# Designing a minibinder for a YCII-related protein

The target is a YCII-related domain-containing protein from Aspergillaceae.

Target sequence: MSSAPAKREFLCILPDKPGAQAKRLEVRPNHLEGVKPLVASGAIVAGGAMLNAHPADGETPSFKGSMMLAVAENEAQVLELLSKDIYTVSGVWDLENAQIIPFKSAVREAL

Starting binder: SSGESSMTEEEARELIRAILRRLRERIEKGEFTAKSRADLERQIDALRDKIKNSVELMRMYVRFFQEVHDILEEAEERGLLVEDEEENQ

In silico complex, binder last:
């Protein structure tokens, strides 16, 4: 008798392509909408923008990429999920240089 | 066996090379249209569906997808993309 493979966390470090900031800002509303069902299903349990520096008040952030904490059975499922994201499809993320790292959360709290 | 439509690494590599070759040829000839883009998207989706359970093949797919995007972005910057939906007969 076999059971479904256990789902595990994967830390995804997702760099932006050079020059991608304008496209990132353009499609960010669509990205956030696309993430909602993944959060609801538990496929994504944390996420945010990586910055080159914290901006001063009123300054537009300078983006380095994204971080996401994905829950899947294996890396292939994580890659499939990421490949469908508007940030991949529109050329924001440099997935070739993404890091997908097996992860085990110890602490996660909102600010 | 329920995995009857699997794809080998060699088969995926050959398909990717063929897709990229045709993409570059159509752009070079000034024949990459909205229909060509739709056809390309279908080919890309079909490949992903066949290999989505293999980490190694999904890594190959990611490199391929990013190359497609880079080719199209460069072509757009050079004004080589055709807005006309019709292809030459």
């Amino acid at each position: 008798m076999s059971s479904a493979p256990a789902k595990r966390e994967f830390l995804c470090i997702l760099p932006d392509k050079p020059g991608a900031q304008a496209k990132r800002l353009e499609v960010r509303p669509n990205h956030l909408e696309g993430v909602k069902p993944l959060v609801a299903s538990g496929a994504i349990v944390a996420g945010g923008a990586m910055l080159n520096a914290h901006p001063a008040d009123g300054e537009t952030p300078s983006f380095k990429g994204s971080m996401m904490l994905a829950v899947a059975e294996n890396e292939a499922q994580v890659l499939e999920l990421l490949s469908k994201d508007i940030y991949t499809v529109s050329g924001v993320w440099d997935l070739e240089n993404a890091q997908i790292i097996p992860f085990k959360s110890a602490v996660r709290e909102a600010l | 066996s329920s995995g009857e439509s699997s794809m080998t690494e060699e088969e995926a590599r050959e398909l990717i090379r063929a897709i990229l070759r045709r993409l570059r040829e159509r752009i070079e000839k000034g024949e990459f249209t909205a229909k060509s883009r739709a056809d390309l998207e279908r080919q890309i989706d079909a490949l992903r569906d066949k290999i989505k359970n293999s980490v190694e093949l999904m890594r190959m797919y990611v490199r391929f997808f990013q190359e497609v995007h880079d080719i199209l972005e460069e072509a757009e910057e050079r004004g080589l993309l055709v807005e006309d939906e019709e292809e030459n007969q």

All structures and binding effects described here come from computation, not from measurement.

## The binder's third helix and its neighbours

The first mutant changes binder Phe65 to Leu and Gln66 to Asn, both in helix 3. The predicted verdict is strongly beneficial. The starting design has no reliable placement on the target, whereas here Asn66 hydrogen-bonds to target Lys17 and Glu96, and Leu65 grazes target Ser83 and Thr88. The smaller side chains may let the helix settle, though their contributions cannot be separated. This mutant becomes the reference, the design on which further substitutions are built and judged.

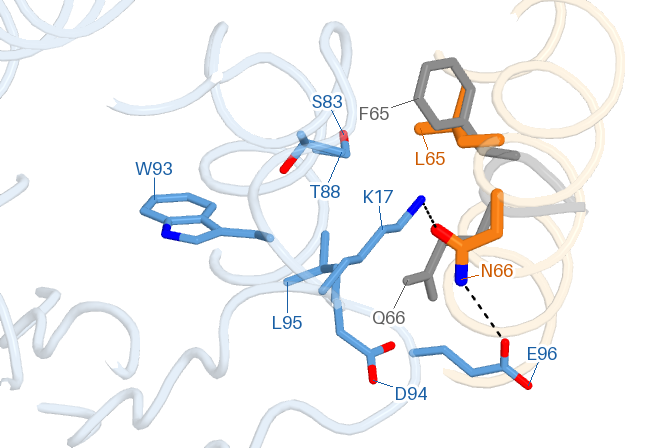
Binder Phe65 to Leu and Gln66 to Asn, with old side chains gray, new ones orange, and target residues, including Lys17, Ser83, Thr88 and Glu96, blue. The close-ups each come from a single predicted structure, whose polar contacts are dashed; some don't hold up in repeat predictions, and the text doesn't count them.

Next, the binder takes Arg48 to Lys in helix 2, with Val55 to Glu, Tyr61 to His and Leu65 to Val in helix 3. One would expect this mutant to bind far more weakly than the reference. It has no dependable pose. Val55 had rested against target Glu75 and Ala76, so a glutamate there may be repelled, but the other substitutions could also be responsible.

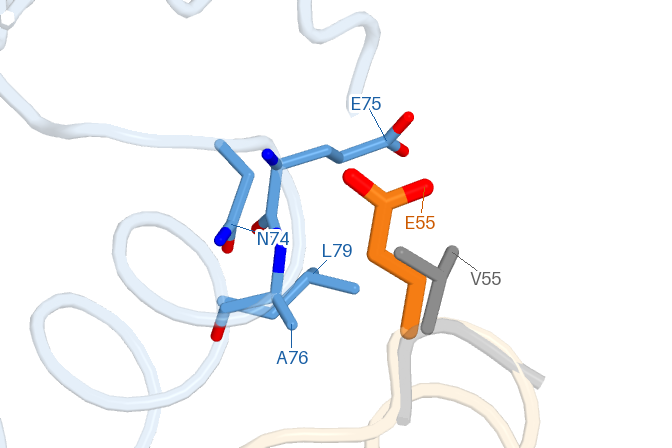
Binder Val55 to Glu, laid onto the earlier pose beside target Glu75, Ala76 and Leu79.

With Asn53 to Met and Ser54 to Met, in the binder loop before helix 3, the predicted interaction suffers greatly. Both original residues only brush target Ala76, so their contacts do not explain why the mutant loses its defined placement. Small polar residues often suit turns, and these may help shape the loop.

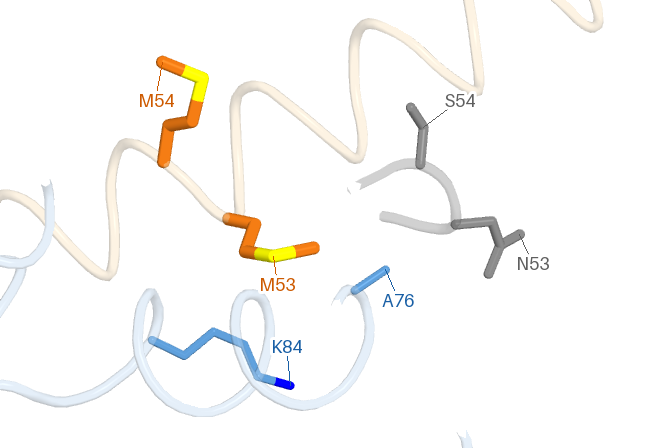
Binder Asn53 to Met and Ser54 to Met, laid onto the earlier pose with target Ala76 and Lys84.

Under Arg48 to Gln and Val62 to Trp in the binder, the modelled interface becomes weaker. Arg48 lies against target Glu80 and Lys84, which glutamine hardly reaches. In helix 3, Val62 meets target Leu95 and Glu96, while tryptophan spreads over target Leu79, Leu82, Leu95 and Ala98 and hydrogen-bonds to target Ser83. Binder Asp70 gains a salt bridge to target Lys17, but binder Met58 leaves target Glu80. New contacts from a bulky residue need not repay losses elsewhere.

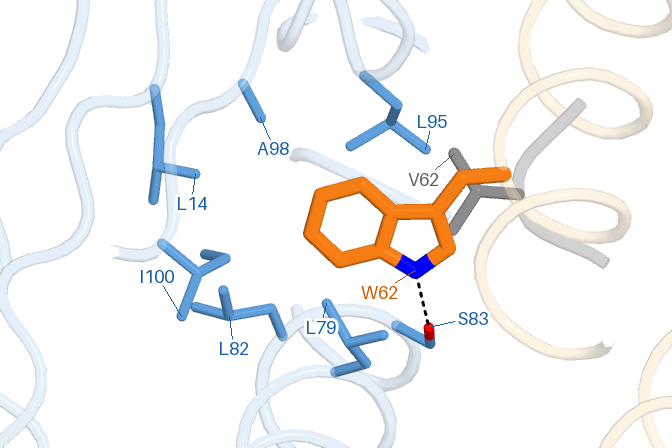
Binder Val62 to Trp among target Leu79, Leu82, Ser83, Leu95 and Ala98.

## Around target Glu80 and Lys84

Owing to binder substitutions Arg48 to Asn, Asp49 to Ser, Arg63 to Lys and Leu65 to Met, the complex is predicted to weaken sharply. Removing Asp49 from helix 2 should relieve repulsion from target Glu80, yet no reliable pose remains. Any relief may be outweighed by replacing Arg48, which rests on target Glu80 and Lys84, or Arg63, which reaches from helix 3 to target Glu96.

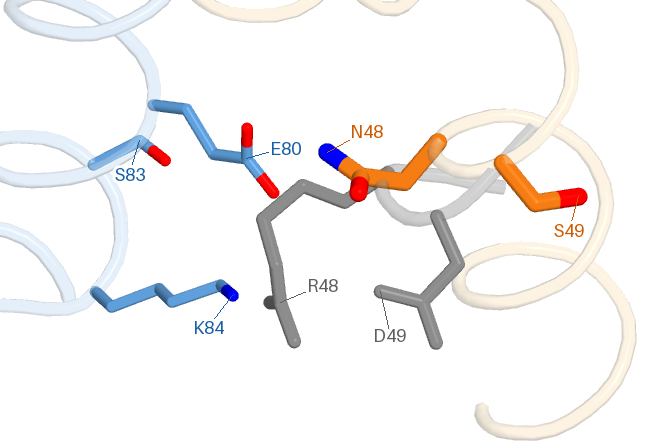
Binder Arg48 to Asn and Asp49 to Ser, with target Glu80, Ser83 and Lys84.

The next binder mutant combines Lys52 to Arg, Asn53 to Gln, Arg63 to Gln and Leu65 to Ile. The computed verdict is strongly detrimental. In the reference, loop residue Lys52 forms a salt bridge with target Glu80. Arginine keeps the charge, but the mutant cannot be placed with confidence, leaving the cause unclear. Mostly conservative substitutions can still be costly together.

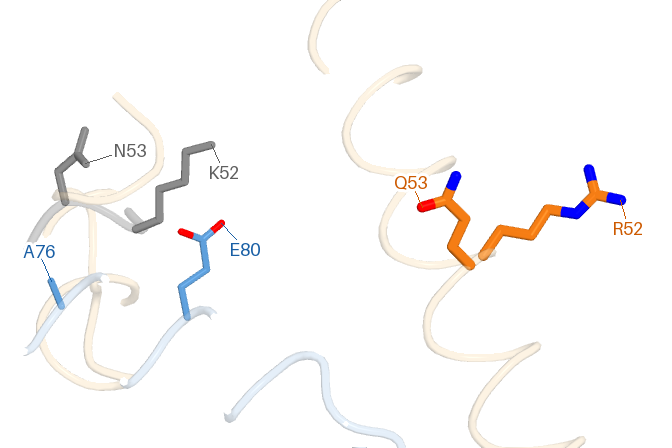
Binder Lys52 to Arg and Asn53 to Gln, laid onto the earlier pose near target Ala76 and Glu80.

With Arg48 to Glu and Leu65 to Arg, one would expect the binder to hold the target far more weakly. Again no clear pose emerges. Plausibly, Glu48 is repelled by target Glu80, while a long, charged Arg65 fits poorly where leucine skimmed target Ser83 and Thr88.

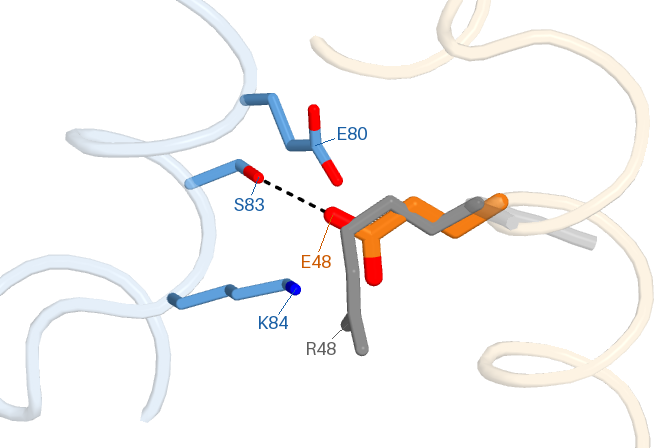
Binder Arg48 to Glu, with target Glu80, Ser83 and Lys84.

## Along the target helix from Glu75 to Lys84

When binder Leu15 changes to Ala and Val55 to Leu, the predicted interaction benefits. Position 15, in helix 1, makes no lasting target contact with either side chain. Leu55 sits on target Glu75 and Ala76 as valine did, and its longer hydrophobic side chain may fit there better. Binder Val62 gains contact with target Leu79, although binder Lys52 loses its salt bridge to target Glu80. Both substitutions enter the new reference.

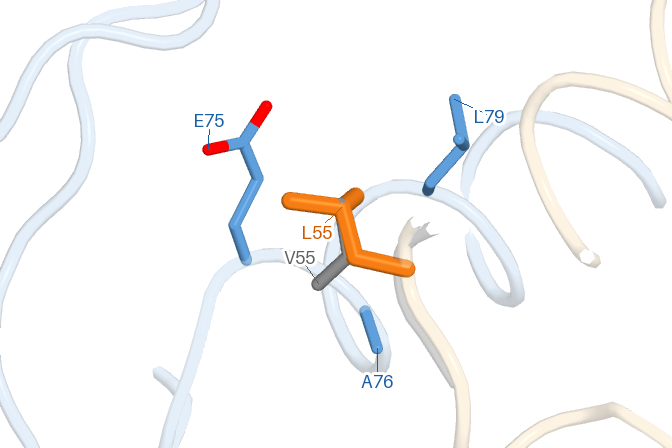
Binder Val55 to Leu beside target Glu75, Ala76 and Leu79.

Under Arg59 to Phe and Arg63 to Val, both in binder helix 3, the computed interface becomes much weaker. Phe59 lies on target Leu79 but gives up arginine's salt bridge to target Glu75. Val63 still touches target Glu96, without a complementary charge. This acidic surface seems to prefer positive partners to plain hydrophobic contact.

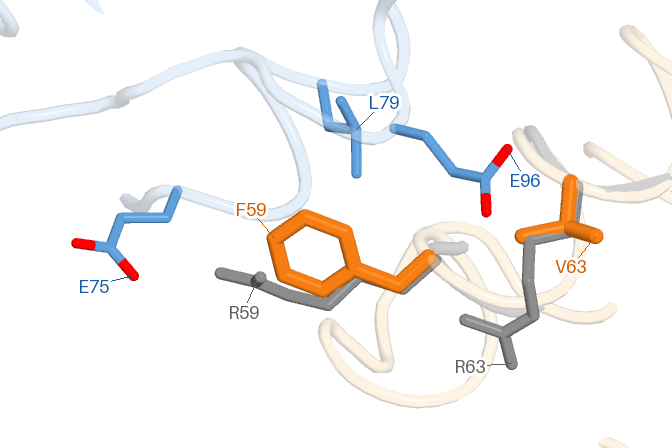
Binder Arg59 to Phe and Arg63 to Val, with target Glu75, Leu79 and Glu96.

Owing to Arg48 to Glu and Arg63 to Gln in the binder, the modelled complex weakens greatly. Glu48 forms a salt bridge with target Lys84, but also brings its negative charge close to target Glu80. Gln63 remains against target Glu96 as a neutral residue. The new salt bridge probably cannot offset the poorer overall charge match.

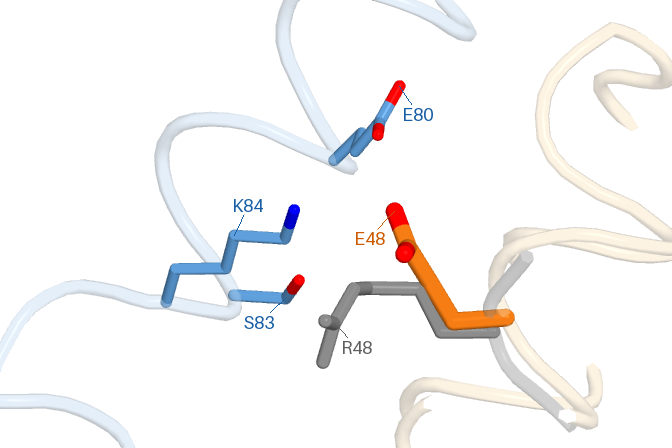
Binder Arg48 to Glu near target Glu80, Ser83 and Lys84.

For binder Arg59 to Lys with Asn66 to Leu, the predicted verdict is strongly detrimental. Although still positive, Lys59 rests on target Leu79 instead of pairing with target Glu75. Leu66 meets target Thr88 and cannot make asparagine's side-chain hydrogen bonds. Binder Arg48 and Arg63 gain salt bridges to target Glu80 and Glu96 respectively, apparently too little compensation.

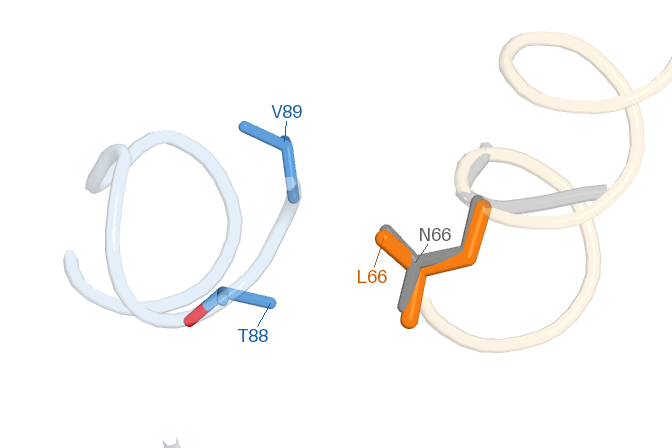
Binder Asn66 to Leu near target Thr88 and Val89, with the old binder laid onto the new pose.

With Lys52 to Pro and Tyr61 to Phe, the binder would be expected to bind more weakly than the reference. Proline gives up lysine's contact with target Glu80, and Phe61 only grazes target Ser83, where tyrosine sat more closely. Binder Arg48 gains hydrogen bonding to that serine, but binder Leu55 loses target Ala76, perhaps because the rigid proline reshapes the loop.

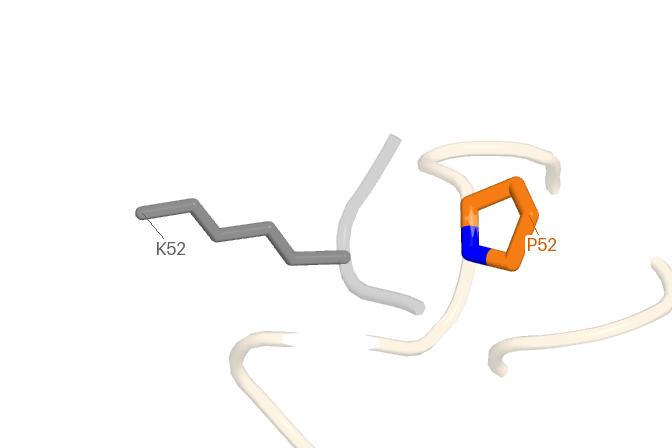
Binder Lys52 to Pro, with the old binder laid onto the new pose and no target residue near enough to draw.

## Around target Thr88 and the nearby loops

The binder now takes Thr33 to Ser in a loop, with Tyr61 to Phe, Val62 to Thr and His69 to Asn in helix 3. The computed interaction benefits. Asn69 keeps histidine's contact with target Gly91 and adds a hydrogen bond to the backbone of target Thr88. Thr62 retains target Leu95 and Glu96 but leaves target Leu79, Phe61 brushes target Ser83, and Ser33 makes no stable contact.

Elsewhere, binder Asn66 exchanges its hydrogen bond to target Lys17 for one to target Asp94, while target Ser83 gains a hydrogen bond from binder Arg48 and packing from binder Leu65. The added polar contacts are a plausible explanation, though no substitution is isolated. All four are carried into the reference.

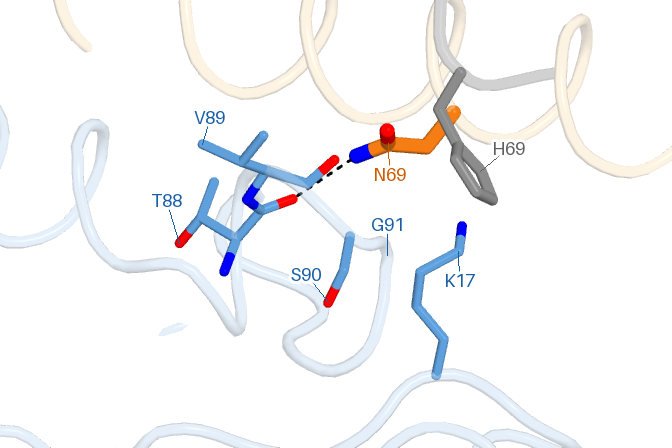
Binder His69 to Asn beside target Lys17, Thr88 and Gly91.

Under binder substitutions Leu65 to Phe and Asn69 to Ile, the interface is predicted to become weaker. Position 65 shifts from target Ser83 to target Thr88 and Val89. Ile69 makes only glancing contacts and loses the hydrogen bond to the target backbone, suggesting that a small amide suits this spot better.

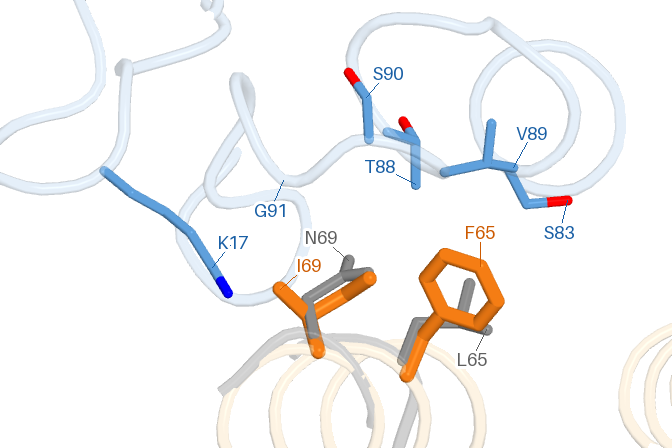
Binder Leu65 to Phe and Asn69 to Ile, with target Ser83, Thr88, Val89 and Gly91.

Owing to Arg48 to Leu, Leu65 to Ile, Asn66 to Gly and Asp70 to Gly in the binder, the computed complex weakens. Leu48 preserves packing against target Glu80 and Lys84 but not the hydrogen bond to target Ser83, and Ile65 merely skims target Thr88. The glycines remove Asn66's hydrogen bonds and the salt bridge that Asp70 makes to target Lys17 in this reference. They may also destabilize helix 3.

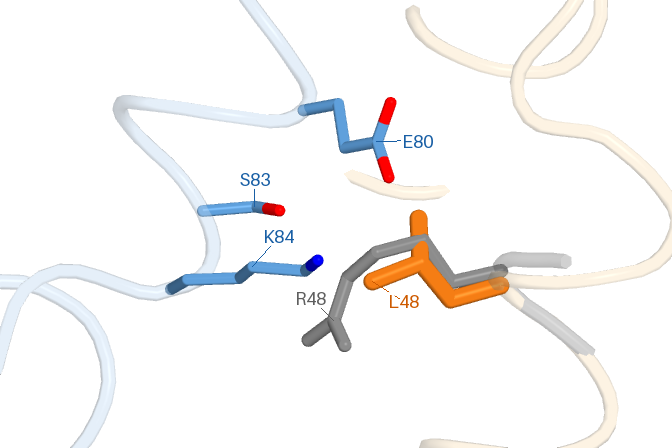
Binder Arg48 to Leu beside target Glu80, Ser83 and Lys84.

With Glu41 to Leu and Ile51 to Val in binder helix 2, the predicted interaction is essentially unaffected. Neither original residue engages the target steadily, which may explain the tolerance. Leu41 just reaches target Val89, while binder Leu65 loses its packing against target Ser83. The reference is retained.

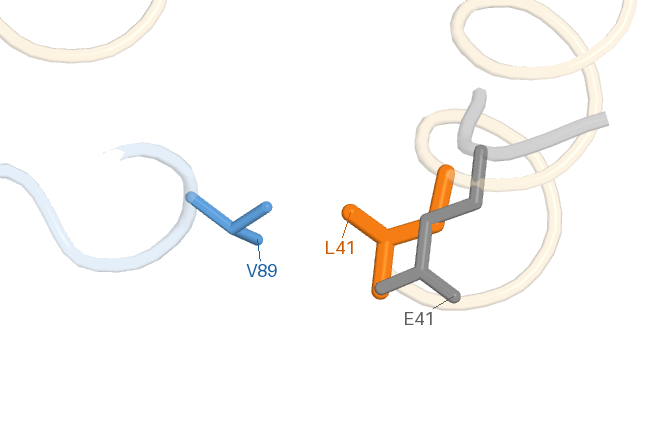
Binder Glu41 to Leu near target Val89.

Under Leu55 to Tyr, Thr62 to Arg, Asn66 to Met and Asp70 to Ser, along binder helix 3, the modelled interface becomes far weaker. No trustworthy pose remains. Tyr55 and Arg62 may crowd the surfaces at target Ala76 and Leu95, while Met66 and Ser70 cannot reproduce the earlier hydrogen bonds and salt bridge.

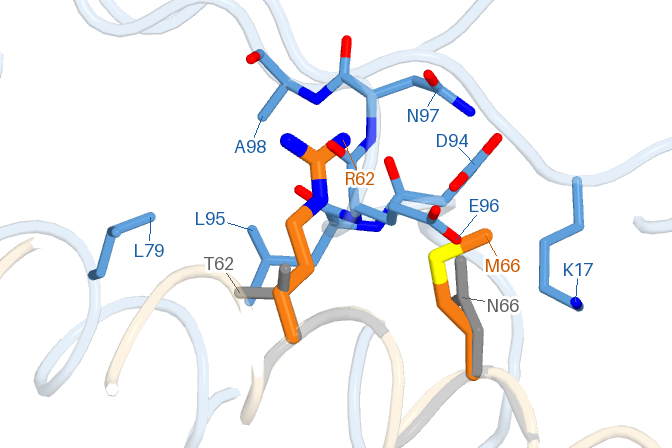
Binder Thr62 to Arg and Asn66 to Met, laid onto the earlier pose near target Lys17, Asp94, Leu95 and Glu96.

## The interface as a whole

The best design carries Leu15 to Ala, Thr33 to Ser, Val55 to Leu, Tyr61 to Phe, Val62 to Thr, Phe65 to Leu, Gln66 to Asn and His69 to Asn. It is predicted to bind far better than the start, with a confidently modelled interface.

Final binder: SSGESSMTEEEAREAIRAILRRLRERIEKGEFSAKSRADLERQIDALRDKIKNSLELMRMFTRFLNEVNDILEEAEERGLLVEDEEENQ

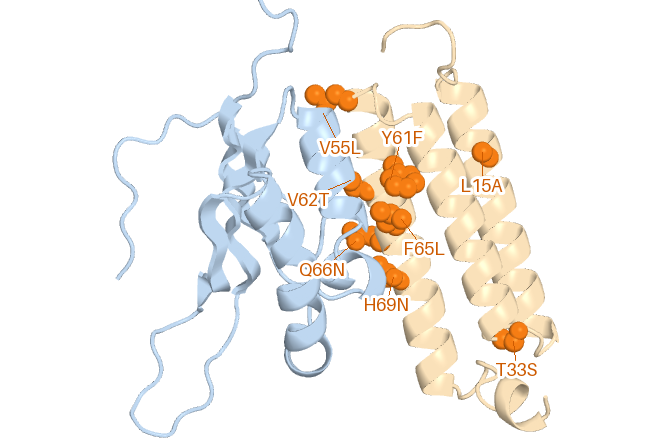
The final complex, with the target pale blue, the binder pale orange and side chains that differ from the start as orange spheres.

The predictions favor an interface carried by binder helix 3, supported by helix 2 and the connecting loop. Because substitutions always come in groups here, preferences at single positions are inferences. Long, positive side chains suit the target's glutamates: binder Arg48 and Lys52 at target Glu80, binder Arg59 at target Glu75, and binder Arg63 at target Glu96. Moderately sized binder residues provide the packing, with Leu55, Met58 and Leu65 along the target helix and Thr62 against target Leu95 and Glu96.

Further along helix 3, the predictions favor short polar side chains: binder Asn66 for target Asp94 and Glu96, binder Asn69 for the backbone of target Thr88, and binder Asp70 for target Lys17. They disfavor binders that replace the interface arginines, even with lysine, or that place glutamate at 48 or 55, bulky residues at 62 or 65, hydrophobic residues at 66 or 69, or proline or methionines in the connecting loop.